Side-chain preferences of a minibinder against a winged helix-turn-helix regulator

The target is a winged helix-turn-helix transcriptional regulator from the PVC group of bacteria, and the sequence used may represent only one domain of it. Its binding site is largely helical and rich in arginine, with histidines and a patch of nonpolar side chains alongside. All structures and binding effects described here come from computational prediction, and none has been measured.

Target sequence: MPSRPQLNPTLWRTCRVLSGRIRLQLLRQLHDAPGQCVSALAERVGIGISDASQELRRIQSRGLLRPEHQGVRLVYRLKSDPQVASAAPLLQALHSAFLHYPPEQDAAMAPIATGLAHERRIALVRELLKSDSAFSNLRQATRFSPAVASRHLLILETCGWVRRSRRTWSLQIPDHPLARALVKLLSTS

Starting minibinder, 65 residues: MDEREERRRDRRIFRRLLEELFREGSADVDDFLNAMSPGARERAFRLYLRVIRGEITEEEAVAEL

Predicted complex (target, then binder):
């Protein structure tokens, strides 16, 4: 029997990478003009070459781009690493977003990713995927202190991932391809 | 500890939280808030949310703390 692909338990780390506004600009540049070297990317994004190289390595660490040799030159392309289970669906969502929205709206992805860029917020969202829940039920399920649960719920609400009606918290999925892909990845347990 | 000195220390910690948010796109808010004086935590967290919402800049948030 073929082994099942291992679900990447560090989805929140990929969300950390996607919540960086400079990294979103680099991703957009590589979408619009694939196969750029680091100096071209640095110039177009308006950062130093060393900073661009560091940011590209952060994106690469989550399997969202690949350096390739073009002669003696190193260029970058958006390409999913099959060893990172979340990479392909997230890269597909990024492609969809970049095609549908102009570059001026790319920053809207930052709060979407920020909301899920913490393992505690992932835990809360997973509980809310099961059912709407009162604060006490979320605390019981996660074992978080009241301060921790409250802070992360408020961050999720600020990022557009949850809403509160009376004493019930419920999931609210941002209307964006990135958010839909993230929910799908969290639902496969 | 002098109240002014405590406030300066809390602002330094808060600036590091906001710098991590900006550079990394996210921050471990629990660790940073726990390092602050207890009297500053709620205010710092409310300012942090306003920065995420885009209502104030990082510099404005530090100045308000």

In the starting model, the binder's first helix and the following loop meet target Arg16, Arg23, Arg58, His118 and their neighbours. Its second helix faces target Arg120, Arg151 and His152, and its third lies against target Arg151, Leu154, Ile155 and Thr158. Every mutation is made in the binder and compared with the template, meaning the best design up to that point.

Val29→Ile yields a binder predicted to grip the target more firmly than the starting template does. Valine, in the second helix, only grazes target His152 and Ile155, whereas isoleucine packs against target Arg151. The extra carbon probably helps by reaching the nonpolar stem of that arginine, even though binder Ser26 loses its hydrogen bond to the backbone of target Ala117. Ile29 enters the template.

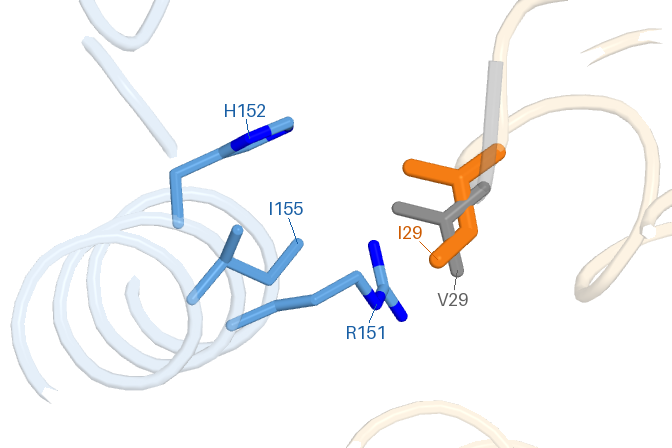
Val29→Ile beside target Arg151, His152 and Ile155, with the old side chain in gray, the new one in orange and target residues in blue. In every panel, a dashed line is a polar contact in that particular model; the text follows the consensus of the predictions, so the two can differ.

Under Tyr48→Glu, interaction with the target is expected to be strongly disfavoured. This third-helix tyrosine rests on target Ile155, while glutamate forms a salt bridge with target Arg151 instead. The binder shifts and gains contacts elsewhere, but its Asp30 loses salt bridges to target Arg120 and Arg151, and its Asp28 no longer hydrogen-bonds to target His118. The new charge pair appears to be a poor exchange for that network and the aromatic packing, so Tyr48 stays.

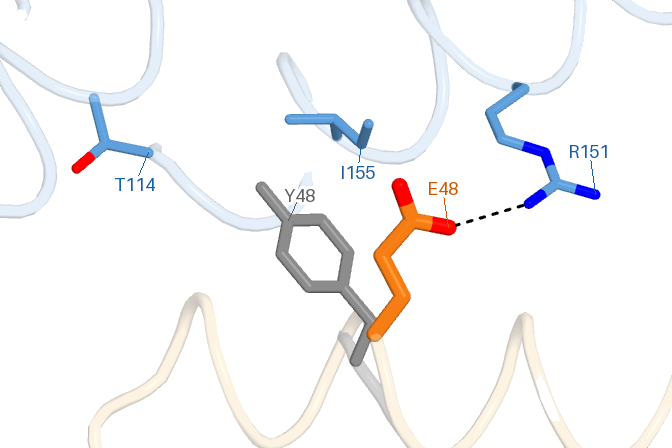
Tyr48→Glu with target Thr114, Arg151 and Ile155.

For Arg53→Tyr, the computed comparison with the template is negative for binding. Both side chains pack against target Thr158 from the third helix, so the contacts do not explain the decline. Arginine is retained.

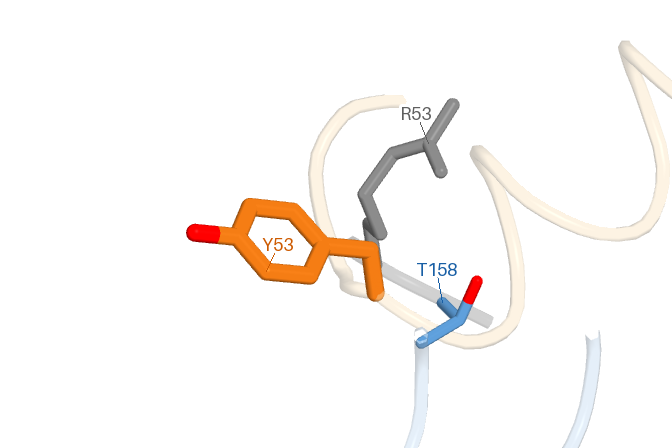
Arg53→Tyr beside target Thr158.

With Phe45→Tyr, predicted affinity is severely compromised. Phenylalanine, also in the third helix, lies against target Arg151, Leu154 and Ile155, but the mutant cannot be placed on the target with confidence. The added hydroxyl may be too bulky or too polar for this spot, although there is no reliable structure to check. The mutation is dropped.

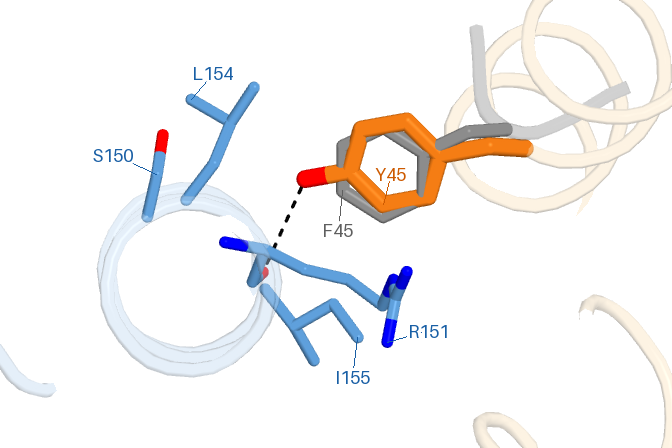
Phe45→Tyr with target Ser150, Arg151, Leu154 and Ile155.

Modelling Asp30→Ala suggests much poorer binding. From the second helix, aspartate forms salt bridges with target Arg120 and Arg151, and both hydrogen-bonds to and packs against target His152. Alanine merely brushes Arg151, and the binder changes position. The carboxylate evidently acts as an anchor among these basic side chains, a role that a methyl group cannot fill, and Asp30 is kept.

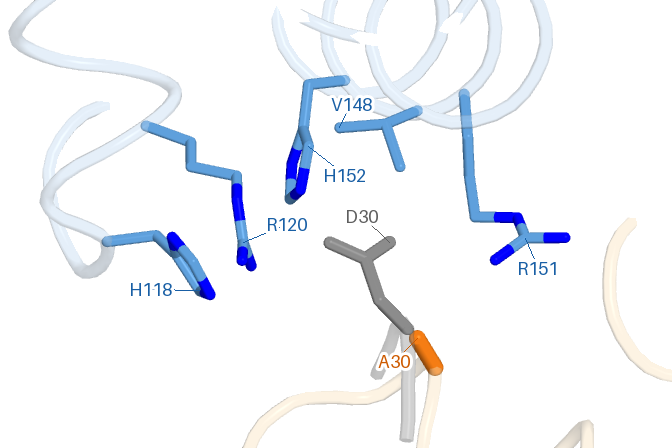
Asp30→Ala with target His118, Arg120, Val148, Arg151 and His152.

Ile29→Tyr gives a binder expected to hold the target far less firmly than the template does. Tyrosine keeps the packing on target Arg151 and extends it to His152 and Ile155, so lost contact is not the cause. One possibility is that the position accommodates the small step from valine to isoleucine but is crowded by an aromatic ring. Ile29 remains.

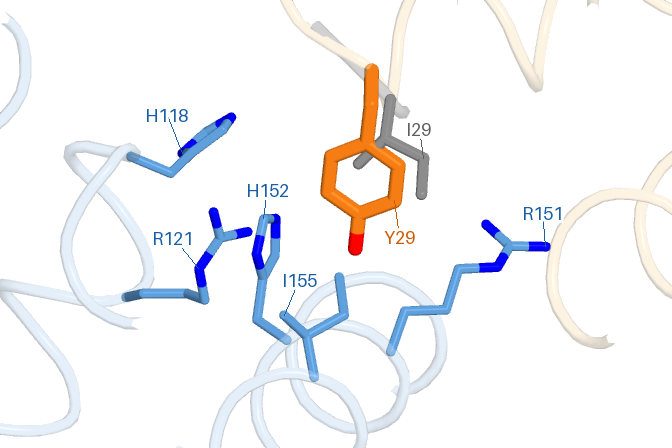
Ile29→Tyr with target His118, Arg121, Arg151, His152 and Ile155.

In the Leu49→Trp mutant, the predicted interaction is heavily disfavoured. Leucine, in the third helix, packs against target Leu154 and Ile155, and with tryptophan no dependable binding arrangement emerges. The indole is plausibly too large to sit where leucine fits, and it is not adopted.

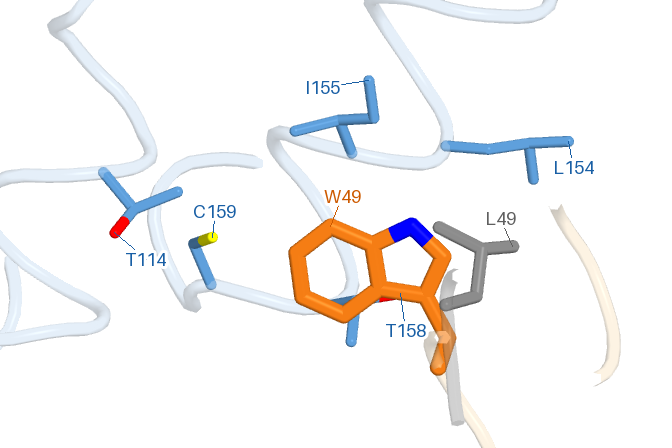
Leu49→Trp with target Thr114, Leu154, Ile155, Thr158 and Cys159.

Ser26→Asn, computed against the template, is essentially flat for binding. The residue lies in the loop between the first and second helices, where serine and asparagine alike make only glancing contact with target Arg16. Exchanging these small polar groups appears to add nothing, and the template keeps serine.

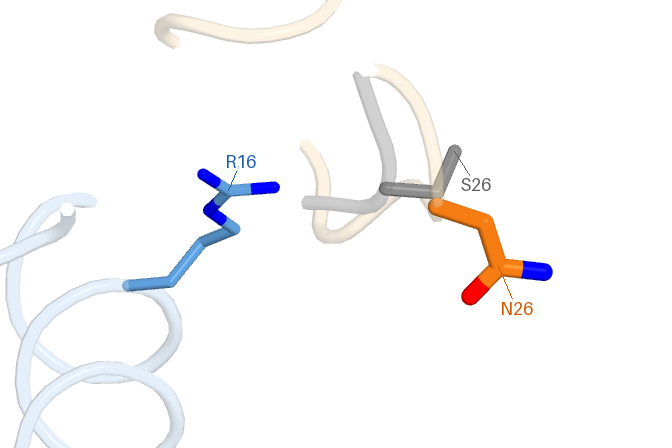
Ser26→Asn beside target Arg16.

For Leu49→Glu, the expected affinity is badly compromised. Leucine's packing on target Leu154 and Ile155 again gives way to a complex that cannot be modelled reliably. A carboxylate would be costly to bury against these nonpolar residues, however basic the wider site is. Together with the tryptophan mutant, this suggests that position 49 needs both hydrophobicity and moderate size, and leucine stays.

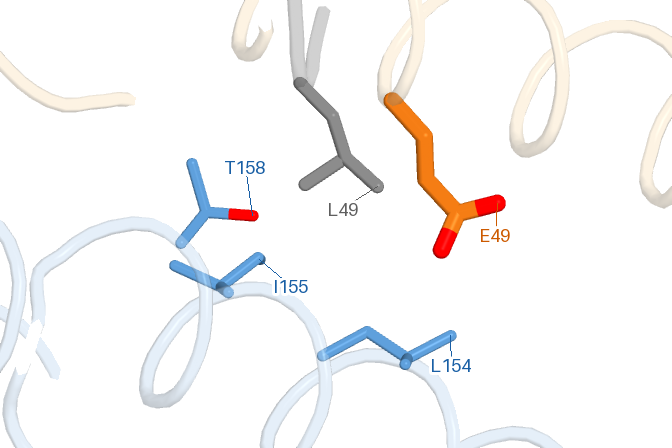
Leu49→Glu with target Leu154, Ile155 and Thr158.

Evaluating Phe45→Leu suggests better binding to the target. Leucine gives up the contact with target Leu154 but still packs on Arg151 and Ile155, and binder Ile52 now reaches target Cys159. A smaller nonpolar side chain may let the third helix settle more comfortably, which would also fit the poor result with the larger tyrosine. Leu45 joins Ile29 in the template.

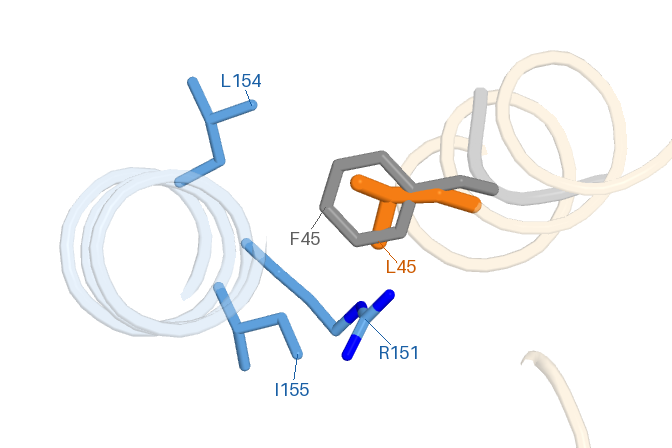
Phe45→Leu with target Arg151, Leu154 and Ile155.

Ser26→Thr yields a binder predicted to grip about as firmly as the template. Like serine, threonine scarcely meets target Arg16. A close approach of like charges between binder Arg23 and target Arg58 disappears, but with no evident benefit, and the mutation is not carried forward.

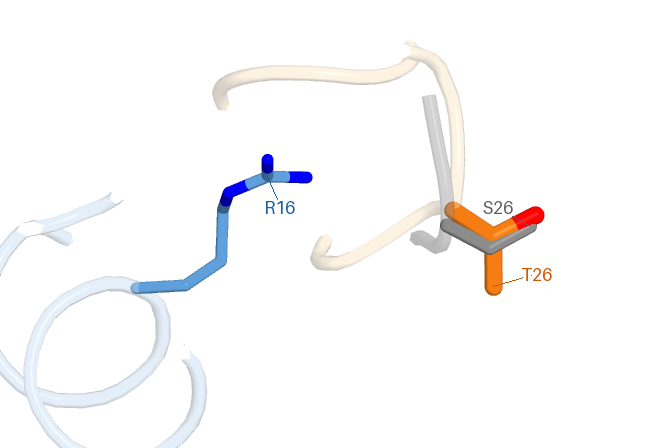
Ser26→Thr beside target Arg16.

Under Arg53→Val, the modelled interaction is disfavoured. The short valine only skims target Thr158, on which arginine packs, and neighbouring binder Ile52 loses its own contact with that threonine. Reduced reach may contribute, but tyrosine keeps the contact and also fares worse, so packing alone cannot account for the preference. Arg53 is retained.

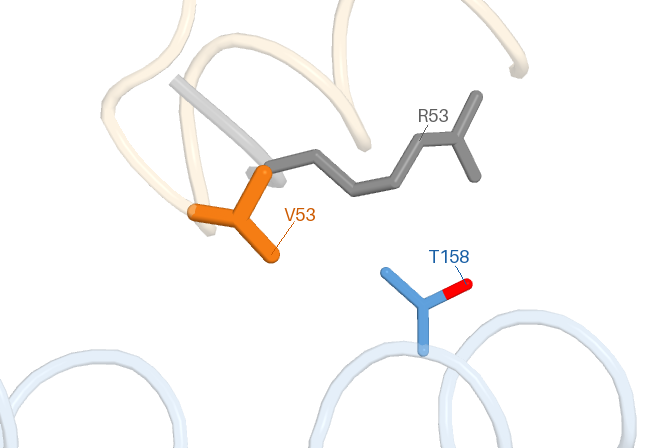
Arg53→Val beside target Thr158.

The computed outcome of Ser26→Trp is positive for binding relative to the template. Where serine hardly reaches target Arg16, tryptophan packs against target Trp12, Arg13 and Arg16. Hydrogen bonds involving the backbone also form from binder Arg23 to target Arg23 and from binder Glu24 to target Arg58, while binder Arg23 no longer lies close to the like charge of that Arg58. A broad indole suits both aromatic neighbours and the flat guanidinium groups of arginines, and it probably covers a surface that serine, asparagine and threonine are too small to use. Trp26 is added to the template.

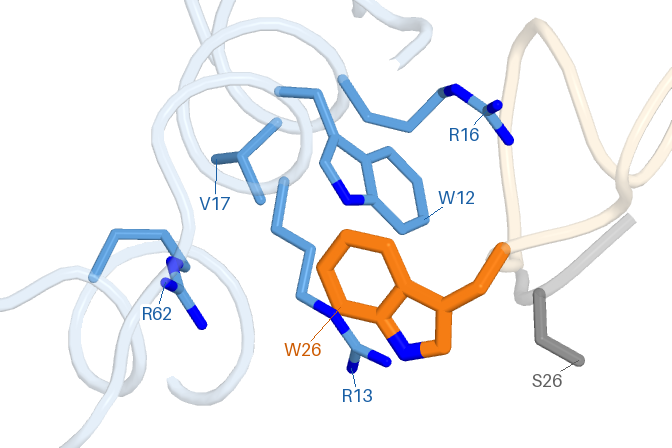
Ser26→Trp with target Trp12, Arg13, Arg16, Val17 and Arg62.

With Asp28→Glu, predicted affinity is sharply compromised. In the template, this loop aspartate hydrogen-bonds to and packs on target His118 and forms a salt bridge with target Arg120. Glutamate makes the same contacts, which therefore leave the loss unexplained. Its extra methylene might strain the local geometry or cost more flexibility on binding. Asp28 stays.

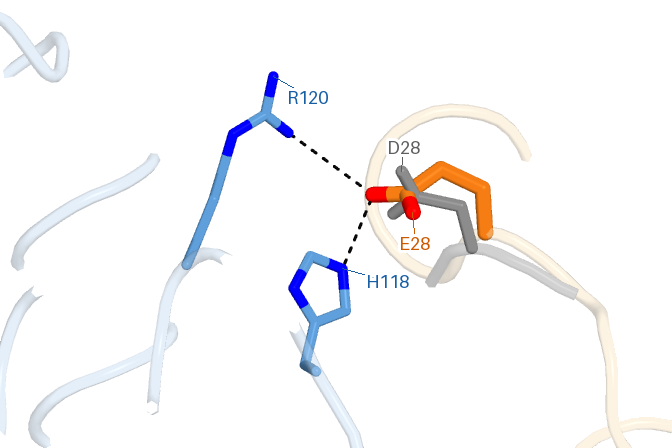
Asp28→Glu with target His118 and Arg120.

Modelling the reversion Leu45→Phe suggests poorer binding. The ring regains target Leu154 while keeping Arg151 and Ile155, but binder Leu49 loses its packing on target Thr158. The preference for leucine thus holds with Trp26 present, consistent with a bulkier residue here hindering the fit further along the helix. The template keeps Leu45.

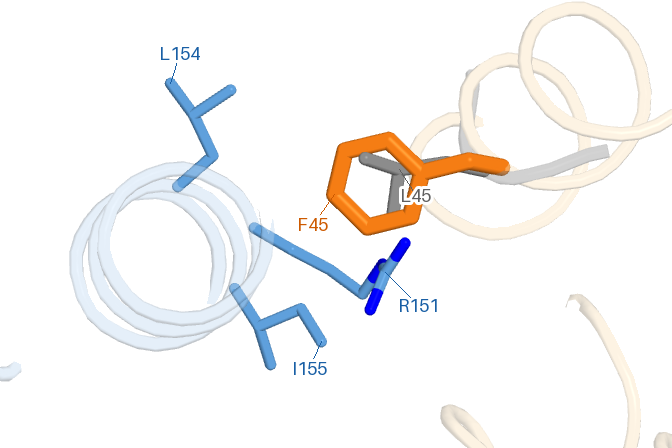
Leu45→Phe with target Arg151, Leu154 and Ile155.

Leu21→Met produces a binder expected to hold the target less firmly than the template does. Leucine, in the first helix, lightly touches target Arg16 and Ser19, whereas methionine packs against Arg16. That closer contact does not explain the decline, which might instead reflect methionine's greater flexibility or a poorer fit within the binder. Leucine is kept.

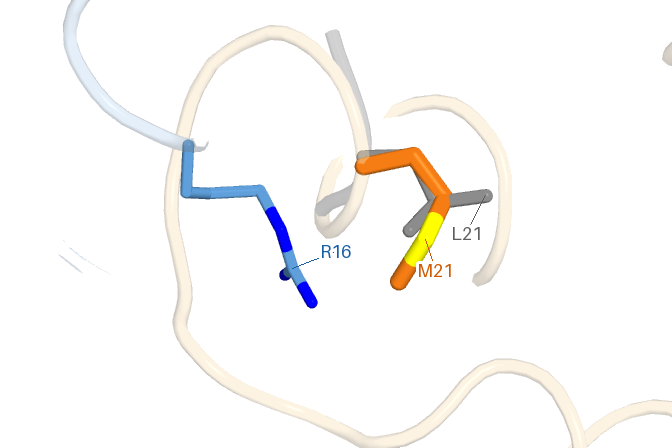
Leu21→Met beside target Arg16.

Under Asp28→Ala, interaction with the target is predicted to be strongly disfavoured. Alanine loses the contacts with target His118 and Arg120 and only brushes target Arg16. The binder shifts, its Glu24 pairing with target Arg23 and its Trp26 packing on target Thr114 and Cys159, while backbone hydrogen bonds from binder Arg23, Glu24 and Gly25 to the target are lost. Aspartate seems to hold the loop in register, and the glutamate result implies that its length matters as well as its charge. The mutation is discarded.

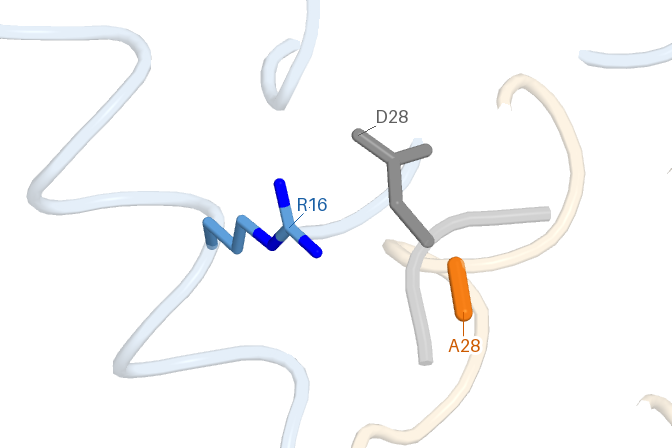
Asp28→Ala near target Arg16, with the old binder superimposed on the new pose.

The best design overall carries Ser26→Trp, Val29→Ile and Phe45→Leu. It is predicted to bind far better than the starting minibinder, and its interface is modelled with confidence.

Final sequence: MDEREERRRDRRIFRRLLEELFREGWADIDDFLNAMSPGARERALRLYLRVIRGEITEEEAVAEL

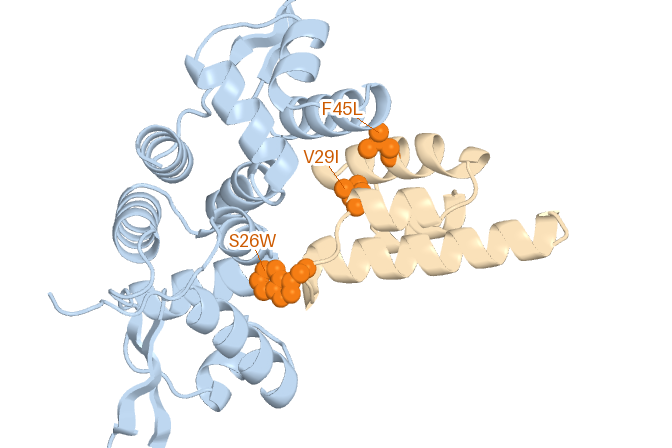
The final complex, with the target in pale blue, the binder in pale orange and side chains that differ from the start as orange spheres.

The predictions favour a binder with short, precisely placed acidic side chains at the centre of the interface. Binder Asp28 engages target His118 and Arg120, and binder Asp30 engages target Arg120, Arg151 and His152. Alanine at either position, or glutamate at 28, is best avoided. Nearby, position 26 favours the large aromatic tryptophan against target Trp12, Arg13 and Arg16, with backbone hydrogen bonds supporting the surrounding loop.

Across target Arg151, Leu154, Ile155, Thr158 and Cys159, the models mostly favour medium-sized aliphatic residues, namely binder Ile29, Leu45 and Leu49, accompanied by Leu33 and Ile52. They also prefer to keep binder Tyr48 on target Ile155 and, for less clear reasons, binder Arg53 and Leu21. Aromatic rings at 29, 45 or 49 and glutamate at 48 or 49 all lower predicted binding. On this target, an added contact or a complementary charge is expected to help only where the side chain also fits its immediate surroundings.